# Designing a minibinder for a bacterial methyltransferase small domain-containing protein

The target is a bacterial methyltransferase small domain-containing protein.

Target sequence: MSEPQQYWTNLPDATSRPGEVSLLLPDVDLRLTTDRGVFSADRIDRGTRFLLLDGPPPPGGPVDLMDLGCGYGPIACTLATRNPEARVWAIDVNERARDLCRANAAAAGLDGVRVTTPDEVPDGLSLAGLWSNPPIRIGKKALHDLLDRWLGHLTPTAWLIWWYSATSARTHLPDGWKTRAGRPHAGGPARGSVCWSRQPCGDERQERGT

Starting binder sequence: MEELITLAQNILNHLKLLKKLNGKESTDDNDEHAKEVMEKLGEHFPDFFEVFEEEKKKMEAEQ

Predicted complex (target, then binder):
Amino acid sequence: MSEPQQYWTNLPDATSRPGEVSLLLPDVDLRLTTDRGVFSADRIDRGTRFLLLDGPPPPGGPVDLMDLGCGYGPIACTLATRNPEARVWAIDVNERARDLCRANAAAAGLDGVRVTTPDEVPDGLSLAGLWSNPPIRIGKKALHDLLDRWLGHLTPTAWLIWWYSATSARTHLPDGWKTRAGRPHAGGPARGSVCWSRQPCGDERQERGT
Amino acid sequence: MEELITLAQNILNHLKLLKKLNGKESTDDNDEHAKEVMEKLGEHFPDFFEVFEEEKKKMEAEQ
Repeated sequence: MSEPQQYWTNLPDATSRPGEVSLLLPDVDLRLTTDRGVFSADRIDRGTRFLLLDGPPPPGGPVDLMDLGCGYGPIACTLATRNPEARVWAIDVNERARDLCRANAAAAGLDGVRVTTPDEVPDGLSLAGLWSNPPIRIGKKALHDLLDRWLGHLTPTAWLIWWYSATSARTHLPDGWKTRAGRPHAGGPARGSVCWSRQPCGDERQERGT
Repeated sequence: MEELITLAQNILNHLKLLKKLNGKESTDDNDEHAKEVMEKLGEHFPDFFEVFEEEKKKMEAEQ
């Protein structure tokens, strides 16, 4: 209805202007090719760095993981580096972003990265984890629609790793989800990664109380 | 105690990254990245001390 345009890019008409950024984490050192018309083409986004530095590592073993809104691939490439046995579904609606993500994964030798559109994801795909750095300011309805589309793919123990303002995290979390983000700070704007896992359902065998 | 361990690991990861950045060429992106890491450390240290004090109170109550 209003503007199905690429408001995530914030660029009107993106003439190609290739660039390069360095993705540096304690365990990752990659050079990624970027271009105009994709998110954070001049640098690795601050929220993405935070999610990958403060968030949990991916589950090990031959699991399926998702990077929703993958851009040129910083999250997807990191996930594939951290779990070489994983199949990492790198999803973006932006064709230029998908092309960059494929090229960056190939250049890094990351054979487990599968770059697709959202519609190409198999209906029966079971995800052990989902990472995303969405524009949280897209509104409550759009956030719920996004979650409704993808939550059904998550296993009961899957991680949902999500960047957005910590101040609003509690008012927008669906029931049954827990935060793992750090505490808000009194002196500045609420900032932080919010990491969620789905609350275990039905199998709460635990060792409290022995 | 699990929260304390998580905070300590996050601090350690930020320090490792800062050390890695100090070994890279000075560029606008690398310098800004190092500033981001320093800012996040400024958030993590108070969080760590807060949780540490909570754990210390638990131990004192246990005698």

All structures and binding outcomes here are computed predictions, not measurements.

## Trial 1: Asn10→Thr and Glu36→Asp

Binder residues Asn10, in helix 1, and Glu36, in helix 2, have no assignable contacts because the starting design cannot be placed reliably on the target. Does a variant with Asn10→Thr and Glu36→Asp outperform it?

Prediction: No, performance is on par, and the starting design remains the incumbent. The variant's placement is also uncertain, leaving no contacts to interpret.

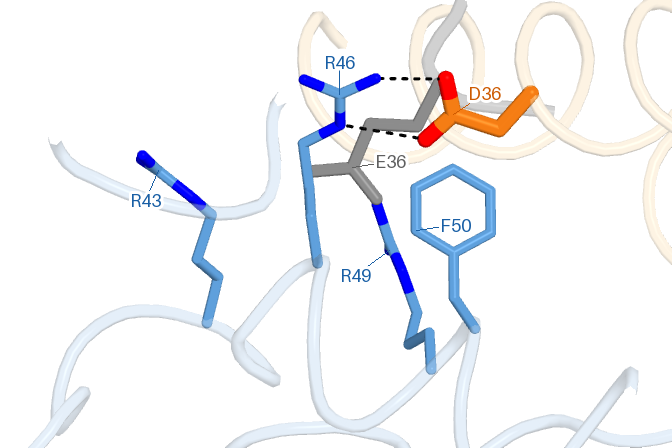
Glu36→Asp is shown with the old side chain in gray, the new one in orange, and target Arg43, Arg46, Arg49 and Phe50 in blue. Throughout, dashed lines are the polar contacts of just the one model drawn; a bond that most other predictions lack is treated as absent in the text.

## Trial 2: Asn10→Arg and Leu17→Met

Like Asn10, the binder's Leu17 lies in helix 1 without established partners. Do Asn10→Arg and Leu17→Met make the binder stick better?

Prediction: Yes, modelled binding improves, and both substitutions enter the incumbent. Arg10 rests against target Asp54 and hydrogen-bonds to its backbone, while Met17 nestles among target Leu24, Leu25, Pro26 and Leu53. A long hydrogen-bond donor and a flexible nonpolar chain plausibly suit these two sites, but their contributions cannot be separated.

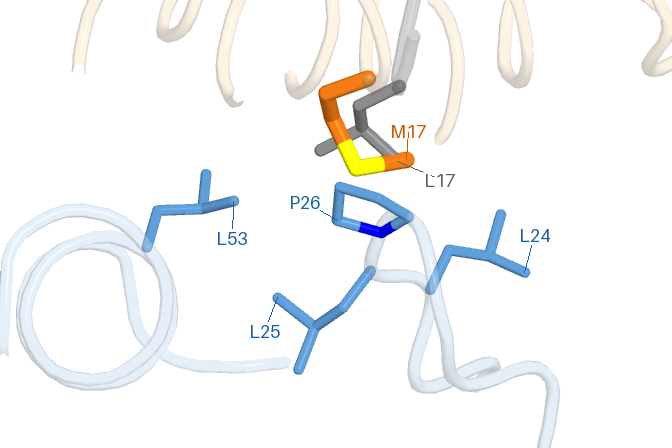
Leu17→Met is shown with target Leu24, Leu25, Pro26 and Leu53.

## Trial 3: His14→Ala and Phe52→Tyr

In the binder, His14 of helix 1 lies against target Leu53, while Phe52 of helix 2 has no consistent target contact. Would His14→Ala with Phe52→Tyr mature affinity?

Prediction: No, expected affinity erodes sharply, and the pair is discarded. The variant has no dependable binding position. Trimming histidine to a methyl group may leave a gap at the interface, although Tyr52 could also disturb the binder's own packing.

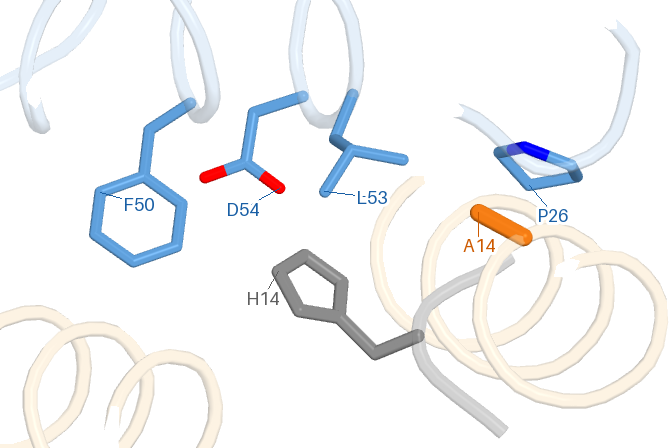
His14→Ala is overlaid on the incumbent's pose, with target Pro26, Phe50, Leu53 and Asp54.

## Trial 4: Glu43→Asn

Glu43, in the binder's second helix, leans on target His185. Does Glu43→Asn give a better, worse or equivalent binder?

Prediction: Equivalent, so Glu43 stays. Asn43 keeps the contact and adds a hydrogen bond to His185, and binder Lys20 now meets target Asp29. The new bond may do little more than replace one with water.

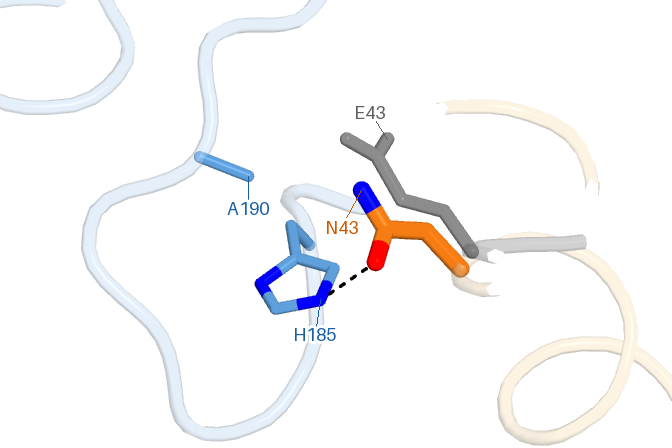
Glu43→Asn appears beside target His185 and Ala190.

## Trial 5: Arg10→Lys and Glu36→Met

Binder Arg10 hydrogen-bonds to the backbone of target Asp54. Binder Glu36 forms salt bridges with target Arg43 and Arg49 and lies against Arg46 and Phe50. Is it fair to say that Arg10→Lys with Glu36→Met outperforms the incumbent?

Prediction: No, the two are about level, and neither substitution is kept. Lys10 only grazes Asp54, though binder His14 gains contact there. Met36 loses both salt bridges but still meets Arg46 and Phe50. Those bridges may be dispensable, or gains and losses may cancel.

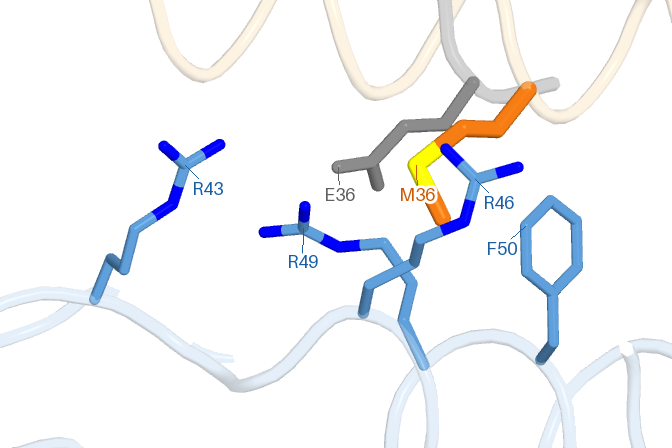
Glu36→Met is drawn with target Arg43, Arg46, Arg49 and Phe50.

## Trial 6: Arg10→Phe

The binder's Arg10 lies along target Asp54, bonded to its backbone. Does Arg10→Phe tighten the binder's hold?

Prediction: No, computed binding is much worse, and Arg10 stays. No reliable arrangement of the complex emerges. Phenylalanine has neither a positive charge nor a side-chain hydrogen-bond donor. Since lysine is tolerated in trial 5, this site beside an acidic residue seems to prefer a flexible, positive chain.

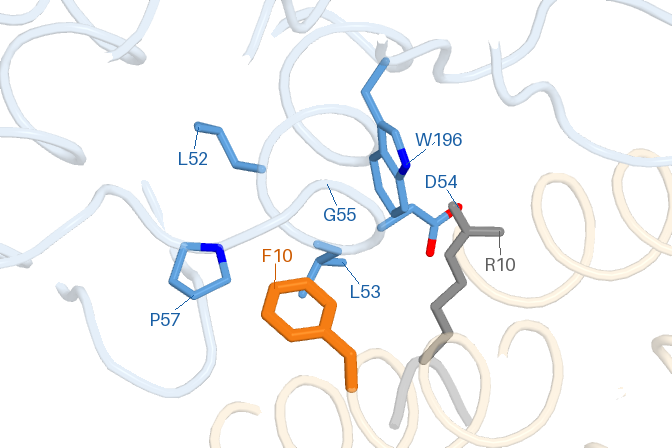
Arg10→Phe is overlaid on the incumbent's pose, with target residues including Leu53, Asp54 and Trp196.

## Trial 7: Glu50→Asp

Glu50, in binder helix 2, forms a salt bridge with target Arg183. Would Glu50→Asp count as affinity-maturing?

Prediction: No, modelled affinity stays flat, and the incumbent stands. Asp50, one carbon shorter, makes no lasting target contact, and binder Glu43 loses its packing against target His185. Neither interaction appears essential.

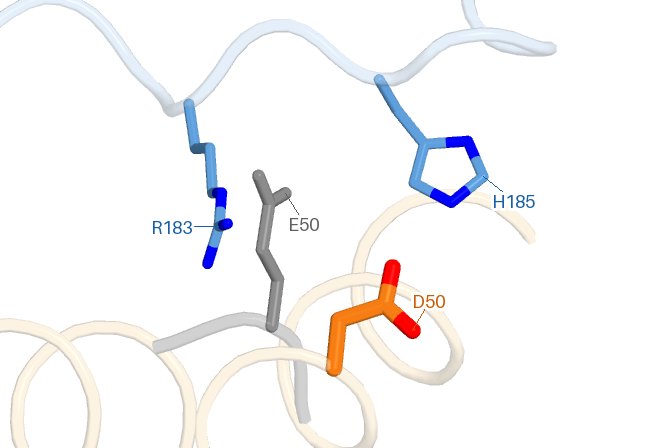
Glu50→Asp is shown with target Arg183 and His185.

## Trial 8: Glu32→Asp and Glu43→Tyr

Along binder helix 2, Glu32 brushes target Arg43 and Glu43 rests on target His185. Is the binder better, worse or equivalent with Glu32→Asp and Glu43→Tyr?

Prediction: A far worse binder, so both are dropped. The variant cannot be positioned with confidence, and no contacts explain the decline. Tyrosine may be too bulky where asparagine is tolerated, but Asp32, a poorer helix former than glutamate, could also be responsible.

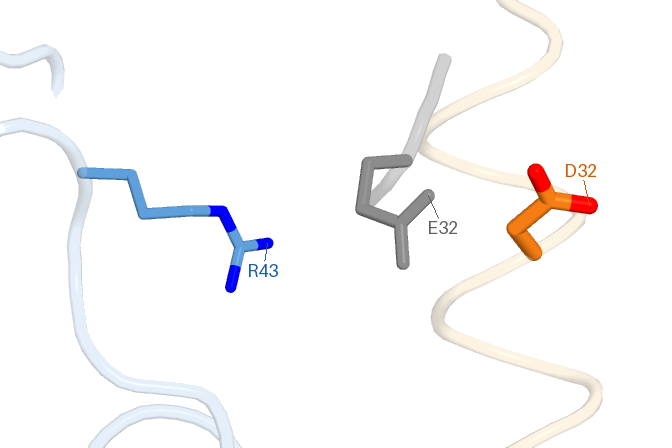
Glu32→Asp is superimposed on the incumbent's pose beside target Arg43.

## Trial 9: Thr6→Trp

Thr6, in binder helix 1, has no regular partner on the target. Does the Thr6→Trp variant outperform the incumbent?

Prediction: No, it underperforms by a wide margin and is set aside. The binder no longer settles into a clear position. The large indole ring may crowd the target or the neighbouring helix, so a position without contacts need not have room to spare.

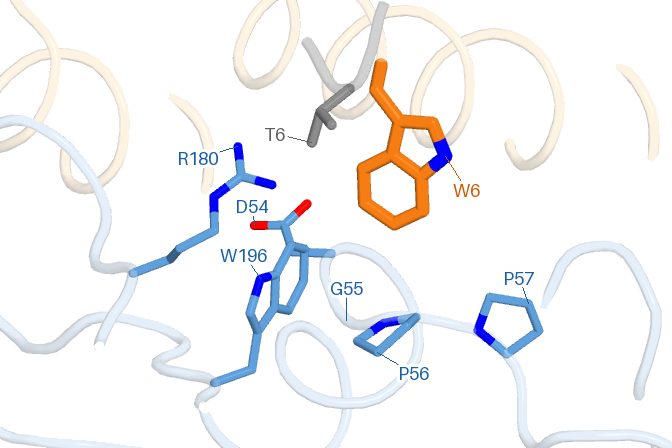
Thr6→Trp is overlaid on the incumbent's pose, with target residues including Asp54, Pro56, Arg180 and Trp196.

## Trial 10: Pro46→Glu

Pro46 sits within binder helix 2 and makes no persistent target contact. Does Pro46→Glu help the binder stick?

Prediction: Yes, computed binding improves, and Glu46 joins the incumbent. It touches target His185 only lightly. Binder Lys40 gains a hydrogen bond to the backbone of target Gly192, but also approaches the like-charged target Arg46. The benefit may come largely from a more regular helix, since proline lacks the backbone hydrogen that helical bonding needs.

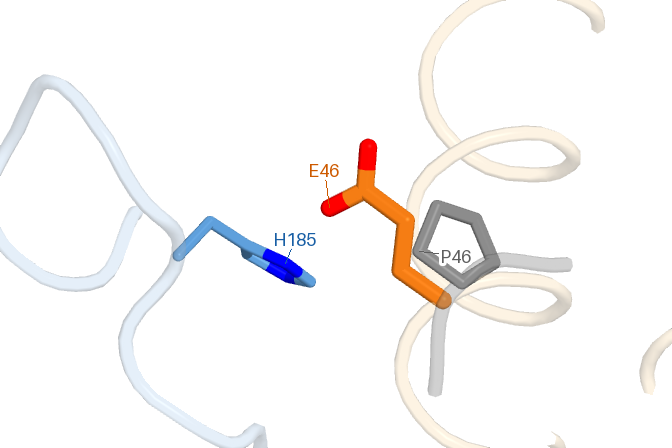
Pro46→Glu appears beside target His185.

## Trial 11: Asn13→Val and Met17→Glu

In binder helix 1, Asn13 contacts target Leu53, and Met17 covers target Leu24, Leu25, Pro26 and Leu53. Would Asn13→Val with Met17→Glu mature affinity?

Prediction: No, expected affinity falls steeply, and neither is retained. The complex loses its well-defined arrangement. Putting a negative charge against a nonpolar patch is a likely cause, although valine's branched side chain may also weaken the helix.

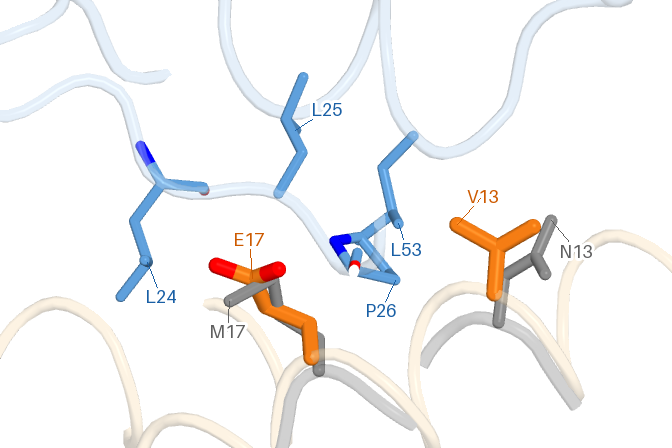
Met17→Glu and Asn13→Val are superimposed on the incumbent's pose, with target Leu24, Leu25, Pro26 and Leu53.

## Trial 12: Lys20→Gln

Lys20, in binder helix 1, hydrogen-bonds to the backbone of target Leu25, Pro26 and Val28 while resting on Pro26. How does Lys20→Gln rate: better, worse or equivalent?

Prediction: A worse binder, so Lys20 stays. Gln20 still meets Pro26 but makes none of those bonds. Elsewhere, binder Val37 gains contact with target Phe50, binder Lys40 leaves target Arg46, and binder Glu43 loses its packing on target His185. Lysine's longer reach and charged tip probably suit this cluster of backbone carbonyls better than a neutral amide does.

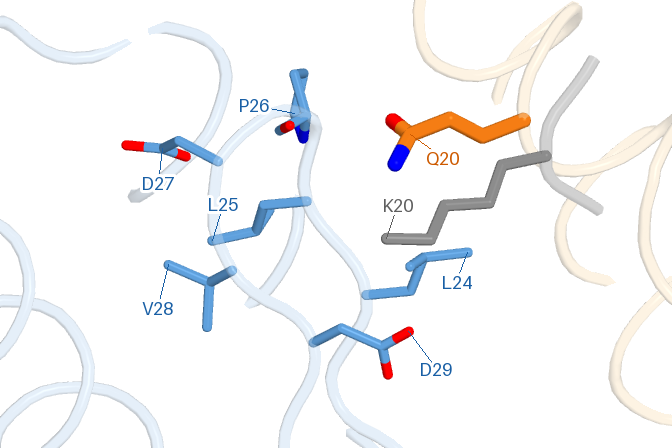
Lys20→Gln is drawn with target residues Leu24 through Asp29.

## Trial 13: His33→Trp

His33, in binder helix 2, lies against target Arg49. Is it fair to say that His33→Trp outperforms the incumbent?

Prediction: Yes, by a large margin, and this variant becomes the incumbent. Trp33 spans target Arg49, Phe50 and Leu53 and hydrogen-bonds to the backbone of target Leu24. Binder His14 gains a hydrogen bond to target Asp54, and binder Glu46 settles against target His185. Binder Asn13 loses its Leu53 contact, and binder Glu36 its bridge to Arg49. The indole likely outweighs these losses by combining a broad nonpolar face with a well-placed donor.

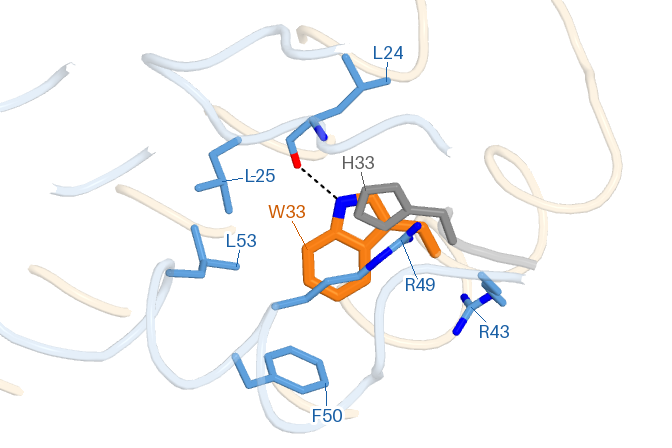
His33→Trp is shown with target Leu24, Leu25, Arg43, Arg49, Phe50 and Leu53.

## Trial 14: Met17→Leu and Trp33→Asn

Binder Met17 covers the target's leucine-rich patch, while binder Trp33 engages target Arg49, Phe50, Leu53 and the Leu24 backbone. Do Met17→Leu and Trp33→Asn make the binder stick better?

Prediction: No, modelled binding is far worse, and the incumbent stands. Leu17 keeps methionine's partners, whereas Asn33 trades tryptophan's contacts for hydrogen bonds to target Arg43 and Arg49. Binder Glu36 and Asp47 gain salt bridges, but binder His14, Lys20 and Asp29 each lose an interaction. The missing ring is the likelier cause, though the pair does not isolate it.

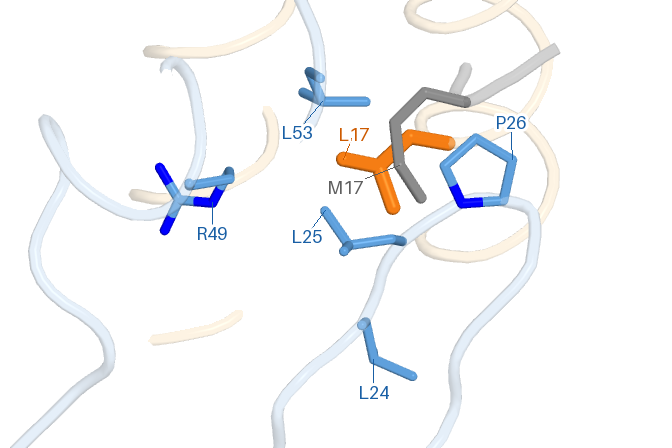
Met17→Leu appears with target Leu24, Leu25, Pro26, Arg49 and Leu53.

## Trial 15: Glu43→Asp

Binder Glu43 now only skims target His185 and Arg191. Would Glu43→Asp be an affinity-maturing substitution?

Prediction: No, computed affinity is essentially unchanged, and Glu43 remains. Asp43 makes fuller contact with His185, to no evident benefit. Together with the asparagine result, this suggests a peripheral site that accepts several small polar residues.

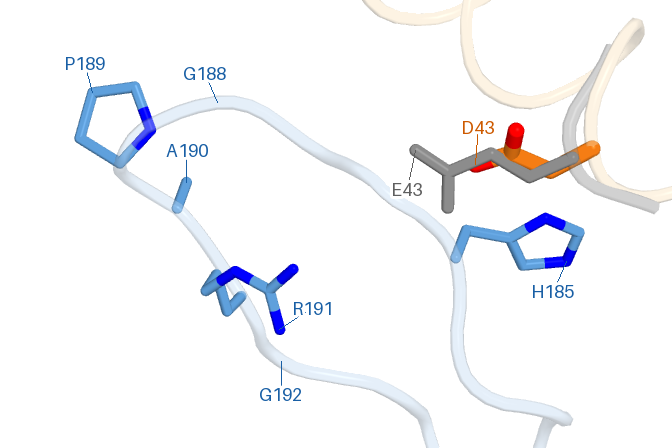
Glu43→Asp is drawn with target His185 and Gly188 through Gly192.

## Trial 16: Met17→Gly

Binder Met17 fits against target Leu24, Leu25, Pro26 and Leu53. Does Met17→Gly yield a better, worse or equivalent binder?

Prediction: A worse binder, so Met17 is kept. Gly17 retains just a glancing contact with Pro26, although binder Asp47 gains one with target His185. Removing the side chain probably leaves the nonpolar patch uncovered, and glycine may loosen the helix too.

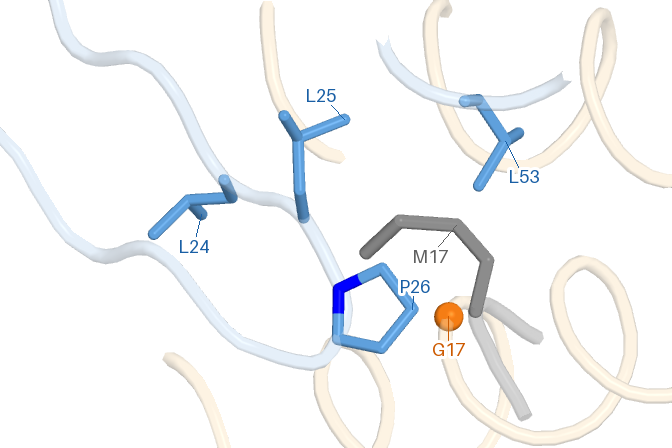
Met17→Gly is shown with target Leu24, Leu25, Pro26 and Leu53.

## Trial 17: Val37→Phe and Asp47→Pro

In binder helix 2, Val37 lightly touches target Phe50 and Leu53, and Asp47 rests against target Arg183. Does Val37→Phe with Asp47→Pro beat the incumbent?

Prediction: No, it falls far short, and both are discarded. Its placement is too uncertain to assign contacts. Phenylalanine may overfill the space near binder Trp33, proline may disrupt the helix, or both.

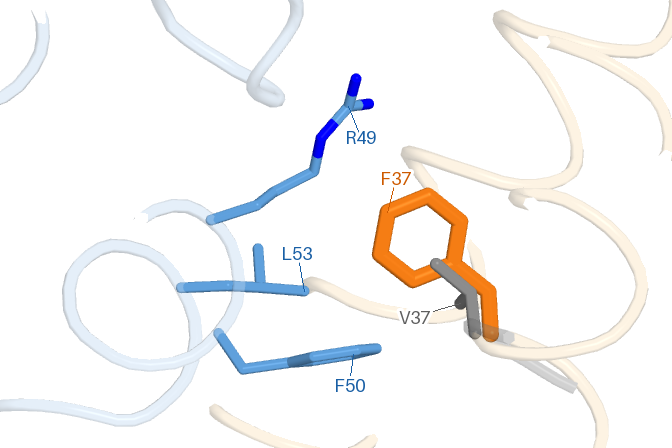
Val37→Phe appears with target Arg49, Phe50 and Leu53.

## Trial 18: Asp29→Glu and Ala34→Arg

In binder helix 2, Asp29 forms salt bridges with target Arg43 and Arg49, while Ala34 has no stable target contact. Do Asp29→Glu and Ala34→Arg strengthen the binder's hold?

Prediction: No, expected binding is much weaker, and neither is adopted. Glu29 exchanges both bridges for a hydrogen bond to the backbone of target Ser22, and Arg34 finds no steady partner. Binder Lys20 and Leu21 gain contact with target Leu24, and binder Glu32 pairs with target Arg43. The longer acid may fit the arginine pair poorly, or Arg34 may shift the helices.

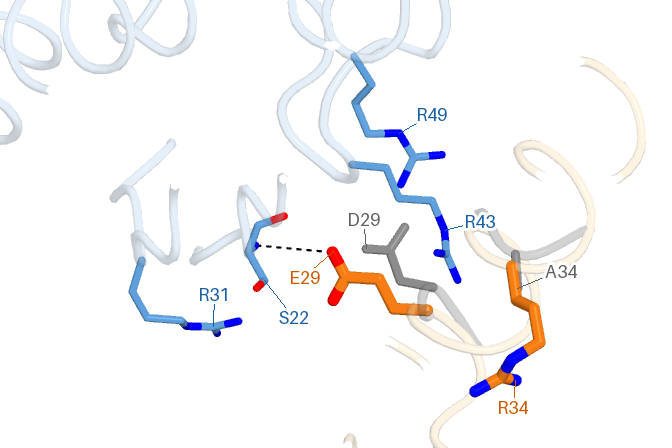
Asp29→Glu and Ala34→Arg are drawn with target Ser22, Arg31, Arg43 and Arg49.

## Which design comes out best?

The incumbent from trial 13 carries Asn10→Arg, Leu17→Met, His33→Trp and Pro46→Glu. It is predicted to bind far better than the start, with a confidently modelled interface.

Final binder sequence: MEELITLAQRILNHLKMLKKLNGKESTDDNDEWAKEVMEKLGEHFEDFFEVFEEEKKKMEAEQ

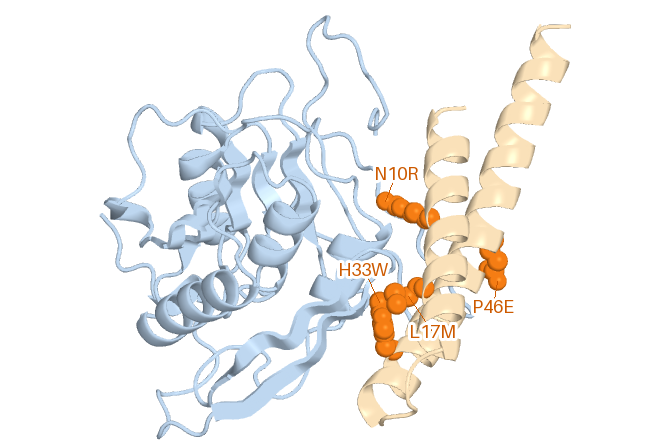
The whole final complex shows the target in pale blue, the binder in pale orange, and side chains that differ from the start as orange spheres.

## What does this target want from a binder?

The predictions favor nonpolar coverage of target Leu24, Leu25, Pro26, Phe50 and Leu53. Tryptophan at binder position 33 gives the clearest single gain, offering both a broad ring and a hydrogen bond to the target backbone. Position 17 suits a substantial nonpolar chain such as methionine, and binder His14 adds packing and a hydrogen bond to target Asp54.

Around this core, they favor long, positive side chains that reach the target backbone: Arg10 at target Asp54, and Lys20 at target Leu25 and Val28. Binder Asp29 pairs with target Arg43 and Arg49 and seems worth preserving, though it is changed only alongside another residue. Glutamate is preferred to proline at binder position 46. The salt bridges of binder Glu36 and Glu50 look more expendable, and position 43 accepts glutamate, aspartate or asparagine.

The predictions argue against tryptophan at binder position 6, phenylalanine at 10, glycine at 17 and glutamine at 20. Paired substitutions add less certain warnings against a charge at 17, smaller residues at 14 or 33, extra bulk at 34, 37 or 43, and proline at 47.